The binder covers a surface of the Alloalcanivorax RNA 2',3'-cyclic phosphodiesterase where strands bearing phenylalanine, histidine and threonine side chains meet loops rich in proline and arginine. It is a 67-residue minibinder built from strands and helices.

Target sequence: MRCFIAVPVSATLAVTLGQVPGPDPGRTVAAADLHLTLAFLGERREAWVRSLWPSLAELAAASRAFALTLPEAGPFPGPGGRFWAARVTPEPALTDLHARLWRVLAAAGVEREPRPFLPHVTLARLARPTRAAPVAGPWQMPVTSLAVHESPPDGGGYRVLREWPLARPRP

Starting binder sequence: MKKPKLFFIFEKDGLWYAVSFYEGENYYAASKDEEEAKSPAYFLSLSPEESEPIKKIVLEMEDKYFF

Each step makes one substitution in the current lead, the best binder so far, and is compared with that lead. All structures and binding effects come from model predictions, so experiments might show otherwise.

## Step 1: F7L

F7L, in the binder's first strand, is predicted to improve binding and gives a new lead. The phenylalanine lies against target loop residues P77, G78 and P79, whereas leucine keeps P77 and G78 and gives up P79. A smaller hydrophobic side chain may fit this proline-glycine stretch more comfortably than a rigid ring.

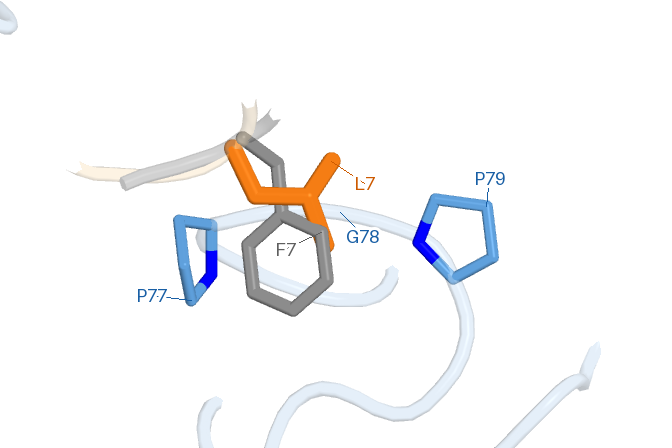
F7L beside target P77, G78 and P79, with the old side chain in gray, the new one in orange and target residues in blue. Only one of the repeated predictions is pictured each time, with dashes for its possible hydrogen bonds; only those that persist from model to model count as bonds in the text.

## Step 2: F66L

In the binder's C-terminal loop, F66L is predicted to impair binding and is not kept. F66 nestles among target F76, P77, F83, L118 and H120, and its backbone hydrogen-bonds to T122. Leucine keeps that bond and adds a backbone bond to H120, but loses the packing against L118 and H120. It probably fills this largely hydrophobic pocket less completely.

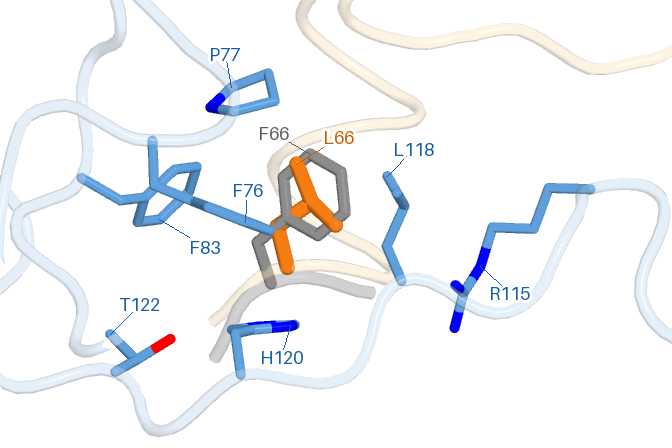
F66L among target F76, P77, F83, L118, H120 and T122.

## Step 3: Y65F

Y65F removes a hydroxyl from the binder's third helix and is predicted to impair binding, so tyrosine stays. Either ring contacts target F40, E113 and R115, leaving no direct explanation for the difference. Elsewhere, binder I9 parts from target P116 while binder F21 reaches target G80.

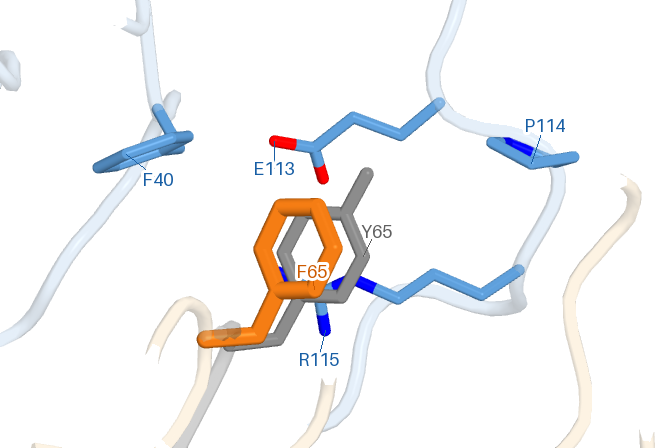
Y65F with target F40, E113, P114 and R115.

## Step 4: F67R

Predicted binding is essentially unchanged by F67R, at the binder's C terminus, and the current lead retains F67. That residue contacts target F4, H35, F40 and Y158, with a backbone hydrogen bond to H35. Arginine loses these interactions and sits near the like-charged target R2, and binder K64 leaves target F40. The contacts do not explain why such changes are tolerated.

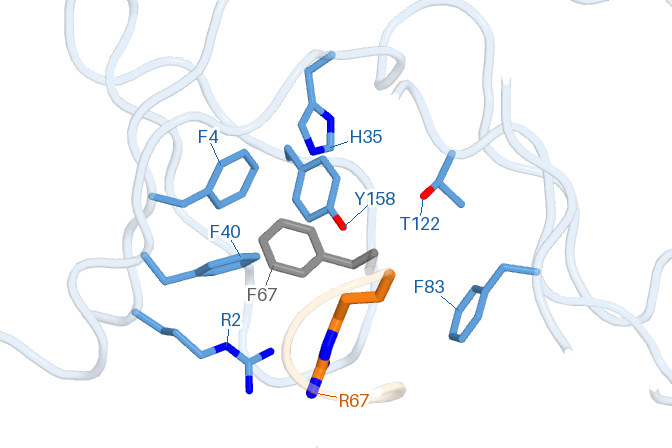
F67R with target R2, F4, H35, F40 and Y158.

## Step 5: D63Q

The third-helix substitution D63Q is predicted to impair binding and is set aside. Aspartate forms salt bridges with target R82 and R125, while glutamine only grazes F83 and R125. Losing a negative charge beside these arginines is the likely cost.

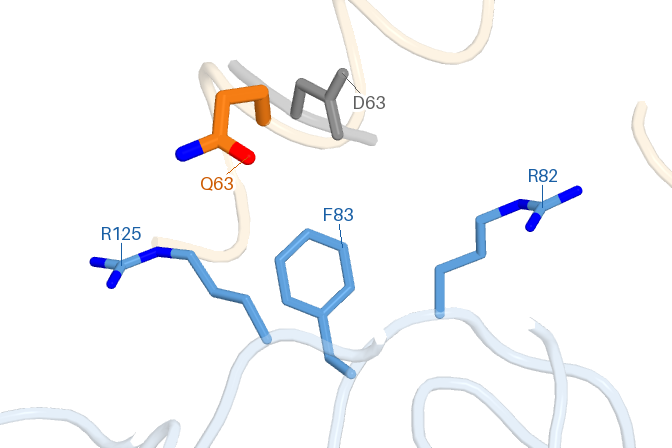
D63Q near target R82, F83 and R125.

## Step 6: V19Q

V19Q, in the second strand, is predicted to improve binding and is carried forward. Valine makes no persistent contact with the target, and the longer, polar glutamine just brushes target P77. So faint a contact does not readily account for the gain.

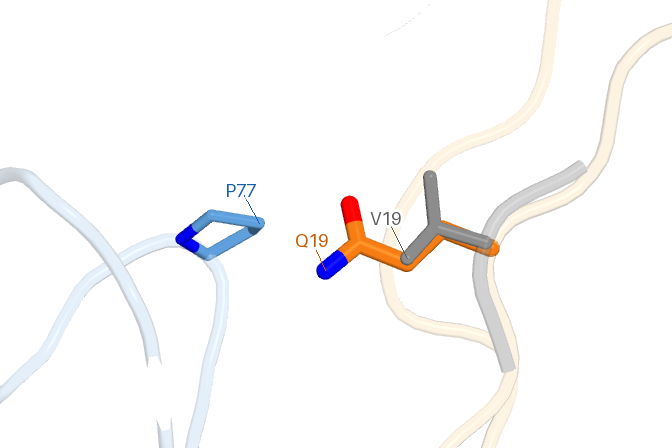
V19Q next to target P77.

## Step 7: L59N

With L59N in the third helix, predicted binding stays about the same, and leucine is retained. Both residues rest against target R82 and hydrogen-bond to it through the backbone. Asparagine adds a side-chain hydrogen bond to R82, whose benefit may be offset by the cost of stripping water from the amide.

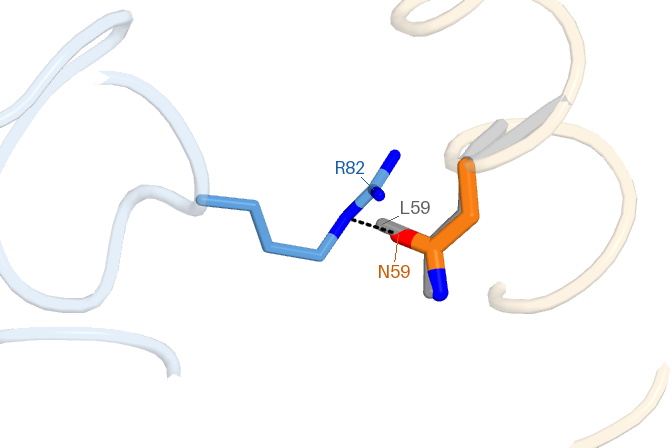
L59N alongside target R82.

## Step 8: F66Y

Adding a hydroxyl in the C-terminal loop through F66Y is predicted to impair binding, and the current lead stands. Tyrosine still contacts target F76, F83 and H120, but loses P77, L118 and the backbone hydrogen bond to T122. The pocket seems to accommodate a polar tip poorly.

Contacts around the first strand also change. Binder L7 and F8 lose target G78 and L118, respectively, binder I9 trades target P116 for P114, and binder L6 takes up P116. Binder K5 comes near the like-charged target R87.

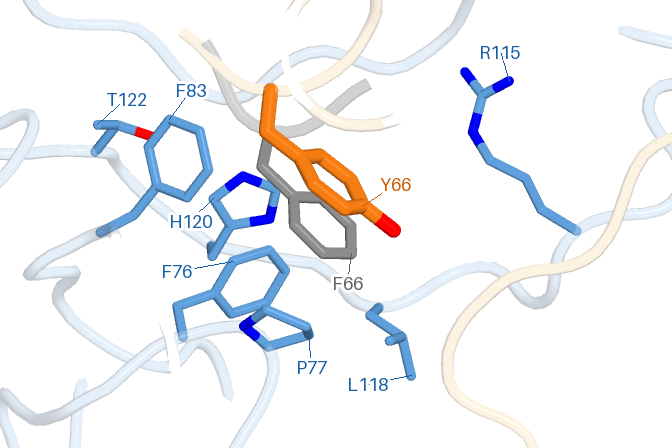
F66Y among target F76, P77, F83, L118, H120 and T122.

## Step 9: P53K

P53K, in the third helix, is predicted to improve binding and joins F7L/V19Q in the current lead. Neither residue makes a lasting target contact, so the interface offers no explanation. Proline lacks the backbone amide hydrogen used in helical hydrogen bonding, and lysine may steady the helix that presents binder E62, D63 and Y65.

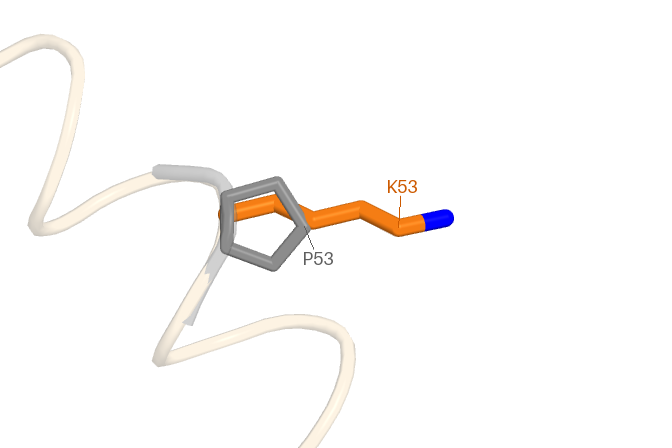
P53K, with no target residue close enough to be drawn.

## Step 10: L7A

Shortening a first-strand side chain with L7A is predicted to impair binding, so leucine remains. Alanine touches target P77 but no longer reaches G78. Together with step 1, this suggests a preference for intermediate size, with phenylalanine too bulky and alanine too small.

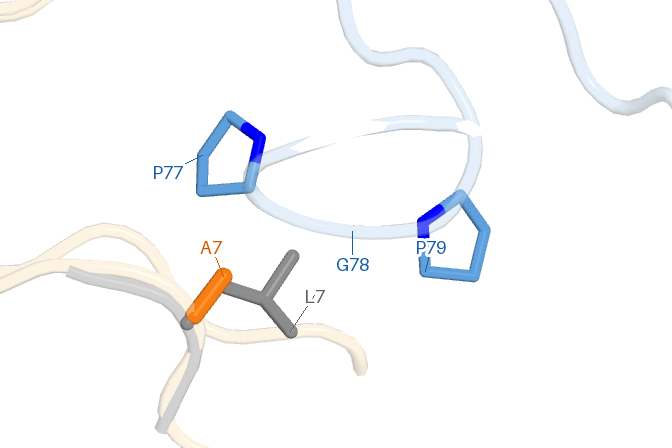
L7A beside target P77, G78 and P79.

## Step 11: F66Y

F66Y, now made in the lead carrying K53, is again predicted to impair binding and is dropped. As before, tyrosine loses target P77 and L118 and the backbone bond to T122. Most of the first-strand shifts of step 8 recur, and binder F10 loses target R115. With leucine also disfavored, the pocket appears to suit a ring that is entirely nonpolar.

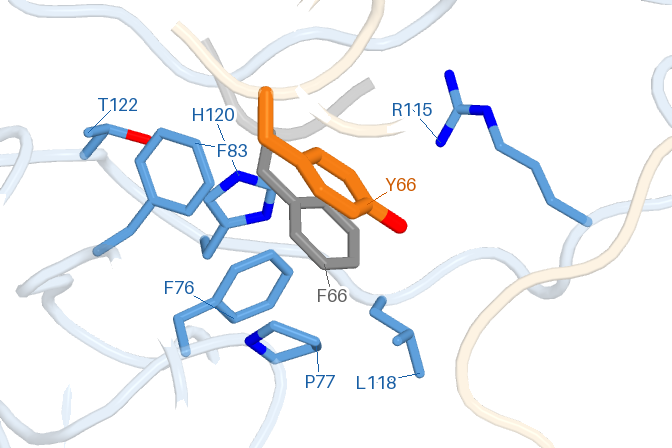
F66Y surrounded by target F76, P77, F83, L118, H120 and T122.

## Step 12: F8G

F8G, in the first strand, is predicted to impair binding severely and is rejected. F8 lies against target P77 and R115, whereas glycine holds no stable contact. The backbone hydrogen bond between binder E11 and target P114 also disappears, although binder F10 gains target P114 and binder F66 gains target R115. Glycine probably both removes packing surface and loosens the strand.

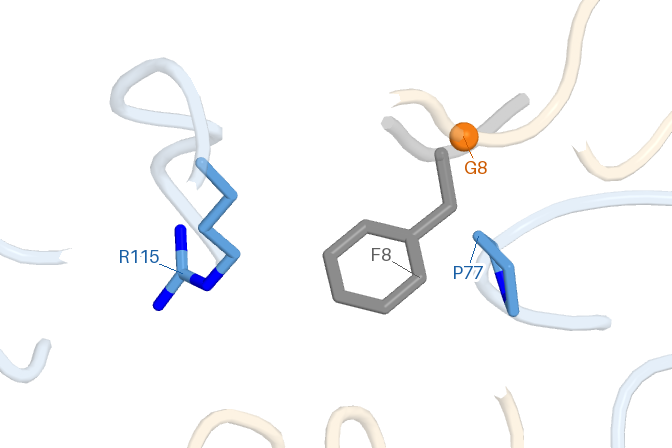
F8G with target P77 and R115.

## Step 13: Y65F

Repeated in the current lead, the third-helix substitution Y65F is once more predicted to impair binding and is not adopted. Here phenylalanine keeps target F40 and R115 but loses E113 and P114, and the first-strand contacts shift as in step 11. Both trials of this substitution suggest that the hydroxyl suits this partly charged patch, although no hydrogen bond to it is identified.

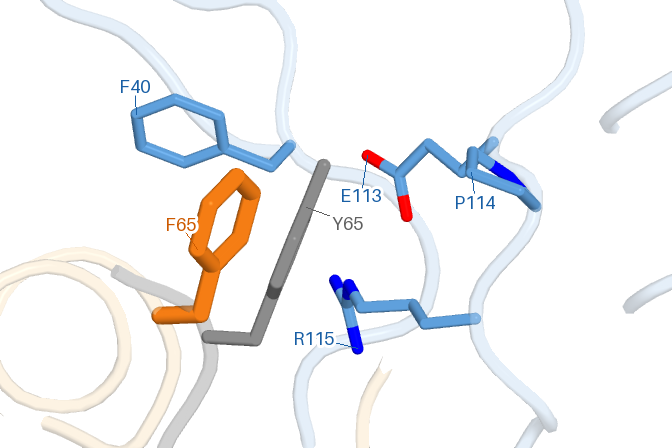
Y65F beside target F40, E113, P114 and R115.

## Step 14: Y65M

At the same position, Y65M is predicted to impair binding strongly, and tyrosine is kept. Methionine contacts target R115 and gains a backbone hydrogen bond to it, but lets go of F40, E113 and P114. The first-strand shifts match those in step 13, so the larger penalty plausibly reflects the missing aromatic ring against F40.

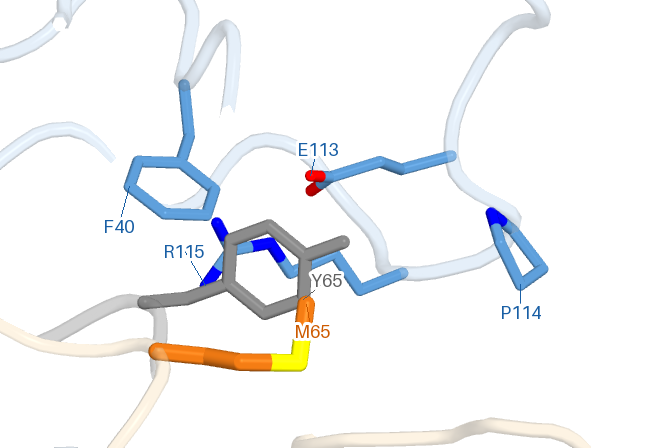
Y65M with target F40, E113, P114 and R115.

## Step 15: N26F

N26F, in the third strand, is predicted to impair binding greatly and is discarded. Asparagine hydrogen-bonds to the backbone of target P79. Phenylalanine cannot do so, and instead spreads along the target loop from P77 to G81. Binder W16 gains target P114, while the first strand rearranges, with binder L7 losing target G78 and binder F10 losing target R115. Broad nonpolar contact appears to be a poor exchange for a well-placed hydrogen bond.

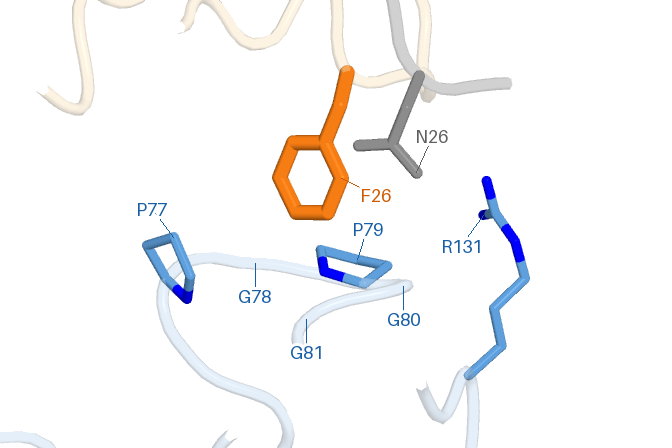
N26F with target P77, G78, P79, G80, G81 and R131.

## Step 16: Y65D

Introducing a carboxylate into the third helix with Y65D is predicted to impair binding severely, leaving the current lead in place. The binder adopts a different pose, in which aspartate contacts target F83 and T122 and hydrogen-bonds to H120 and T122. The tyrosine's contacts with target F40, E113, P114 and R115 are gone. A short, charged side chain presumably cannot replace the ring there, and it may be repelled by E113.

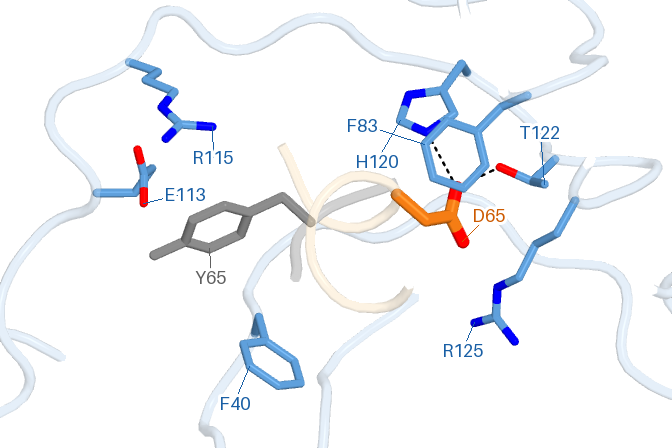
Y65D with target F40, F83, E113, R115, H120 and T122.

## Step 17: F67S

F67S, at the C terminus, is predicted to impair binding and is not carried forward. Serine only skims target F83 and Y158, giving up the ring's packing with F4, H35, F40 and Y158 and the backbone bond to H35. Binder K64 also loses target F40. Arginine lost the same interactions without a clear penalty in step 4, so side-chain bulk may matter more here than aromatic character.

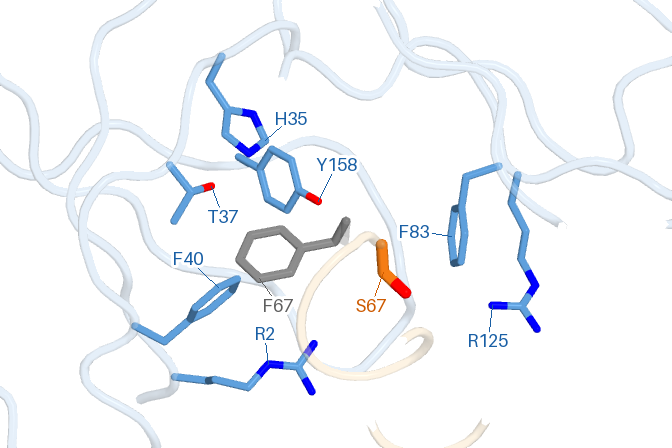
F67S near target H35, F40, F83 and Y158.

## Step 18: E62Y

In the third helix, E62Y is predicted to impair binding sharply, and glutamate stays. E62 rests against target P77 and forms a salt bridge with R82. The tyrosine variant cannot be placed reliably on the target, so its contacts are unknown. Lost charge pairing and added bulk are both possible causes.

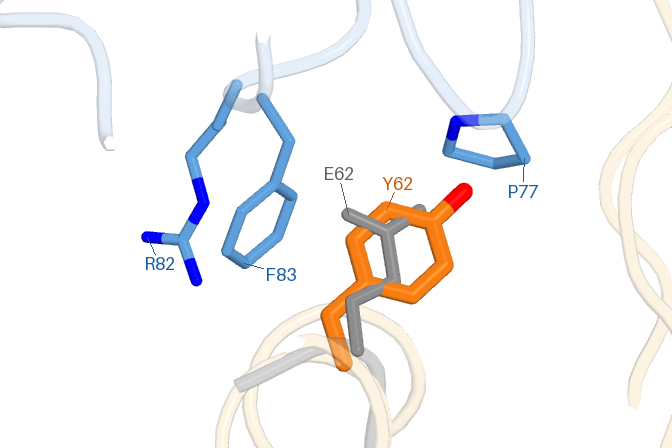
E62Y with target P77, R82 and F83.

## The resulting design and its interface

The best design overall carries F7L/V19Q/P53K. It is predicted to bind far better than the starting design, and its interface is modelled with confidence.

Final binder sequence: MKKPKLLFIFEKDGLWYAQSFYEGENYYAASKDEEEAKSPAYFLSLSPEESEKIKKIVLEMEDKYFF

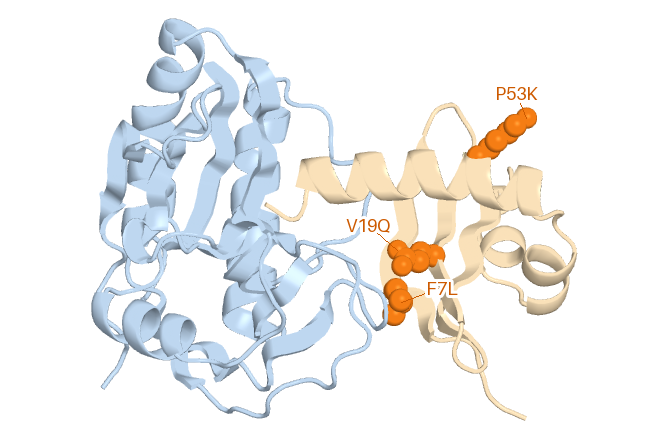
The final complex, with the target in pale blue, the binder in pale orange and the side chains that differ from the start as orange spheres.

The predictions favor a binder whose C-terminal segment combines aromatic and acidic side chains. Binder position 66 does best with phenylalanine in the pocket formed by target F76, P77, F83, L118 and H120, and position 65 with tyrosine against target F40, E113, P114 and R115. Binder E62 and D63 supply negative charge for target R82, with D63 also reaching R125. Position 67 accepts phenylalanine or arginine but fares worse with serine, and position 59 tolerates leucine or asparagine.

Along the target's proline-rich loops, the predictions favor a medium-sized hydrophobic residue at binder position 7, phenylalanine at 8, and asparagine at 26 to hydrogen-bond with the backbone of target P79. Glutamine at binder position 19 and lysine at 53 are also preferred, despite little or no direct contact. The changes the predictions most disfavor are removing the ring at binder position 8 or 65 and placing a bulky aromatic at 26 or 62, even where the substitution creates new contacts.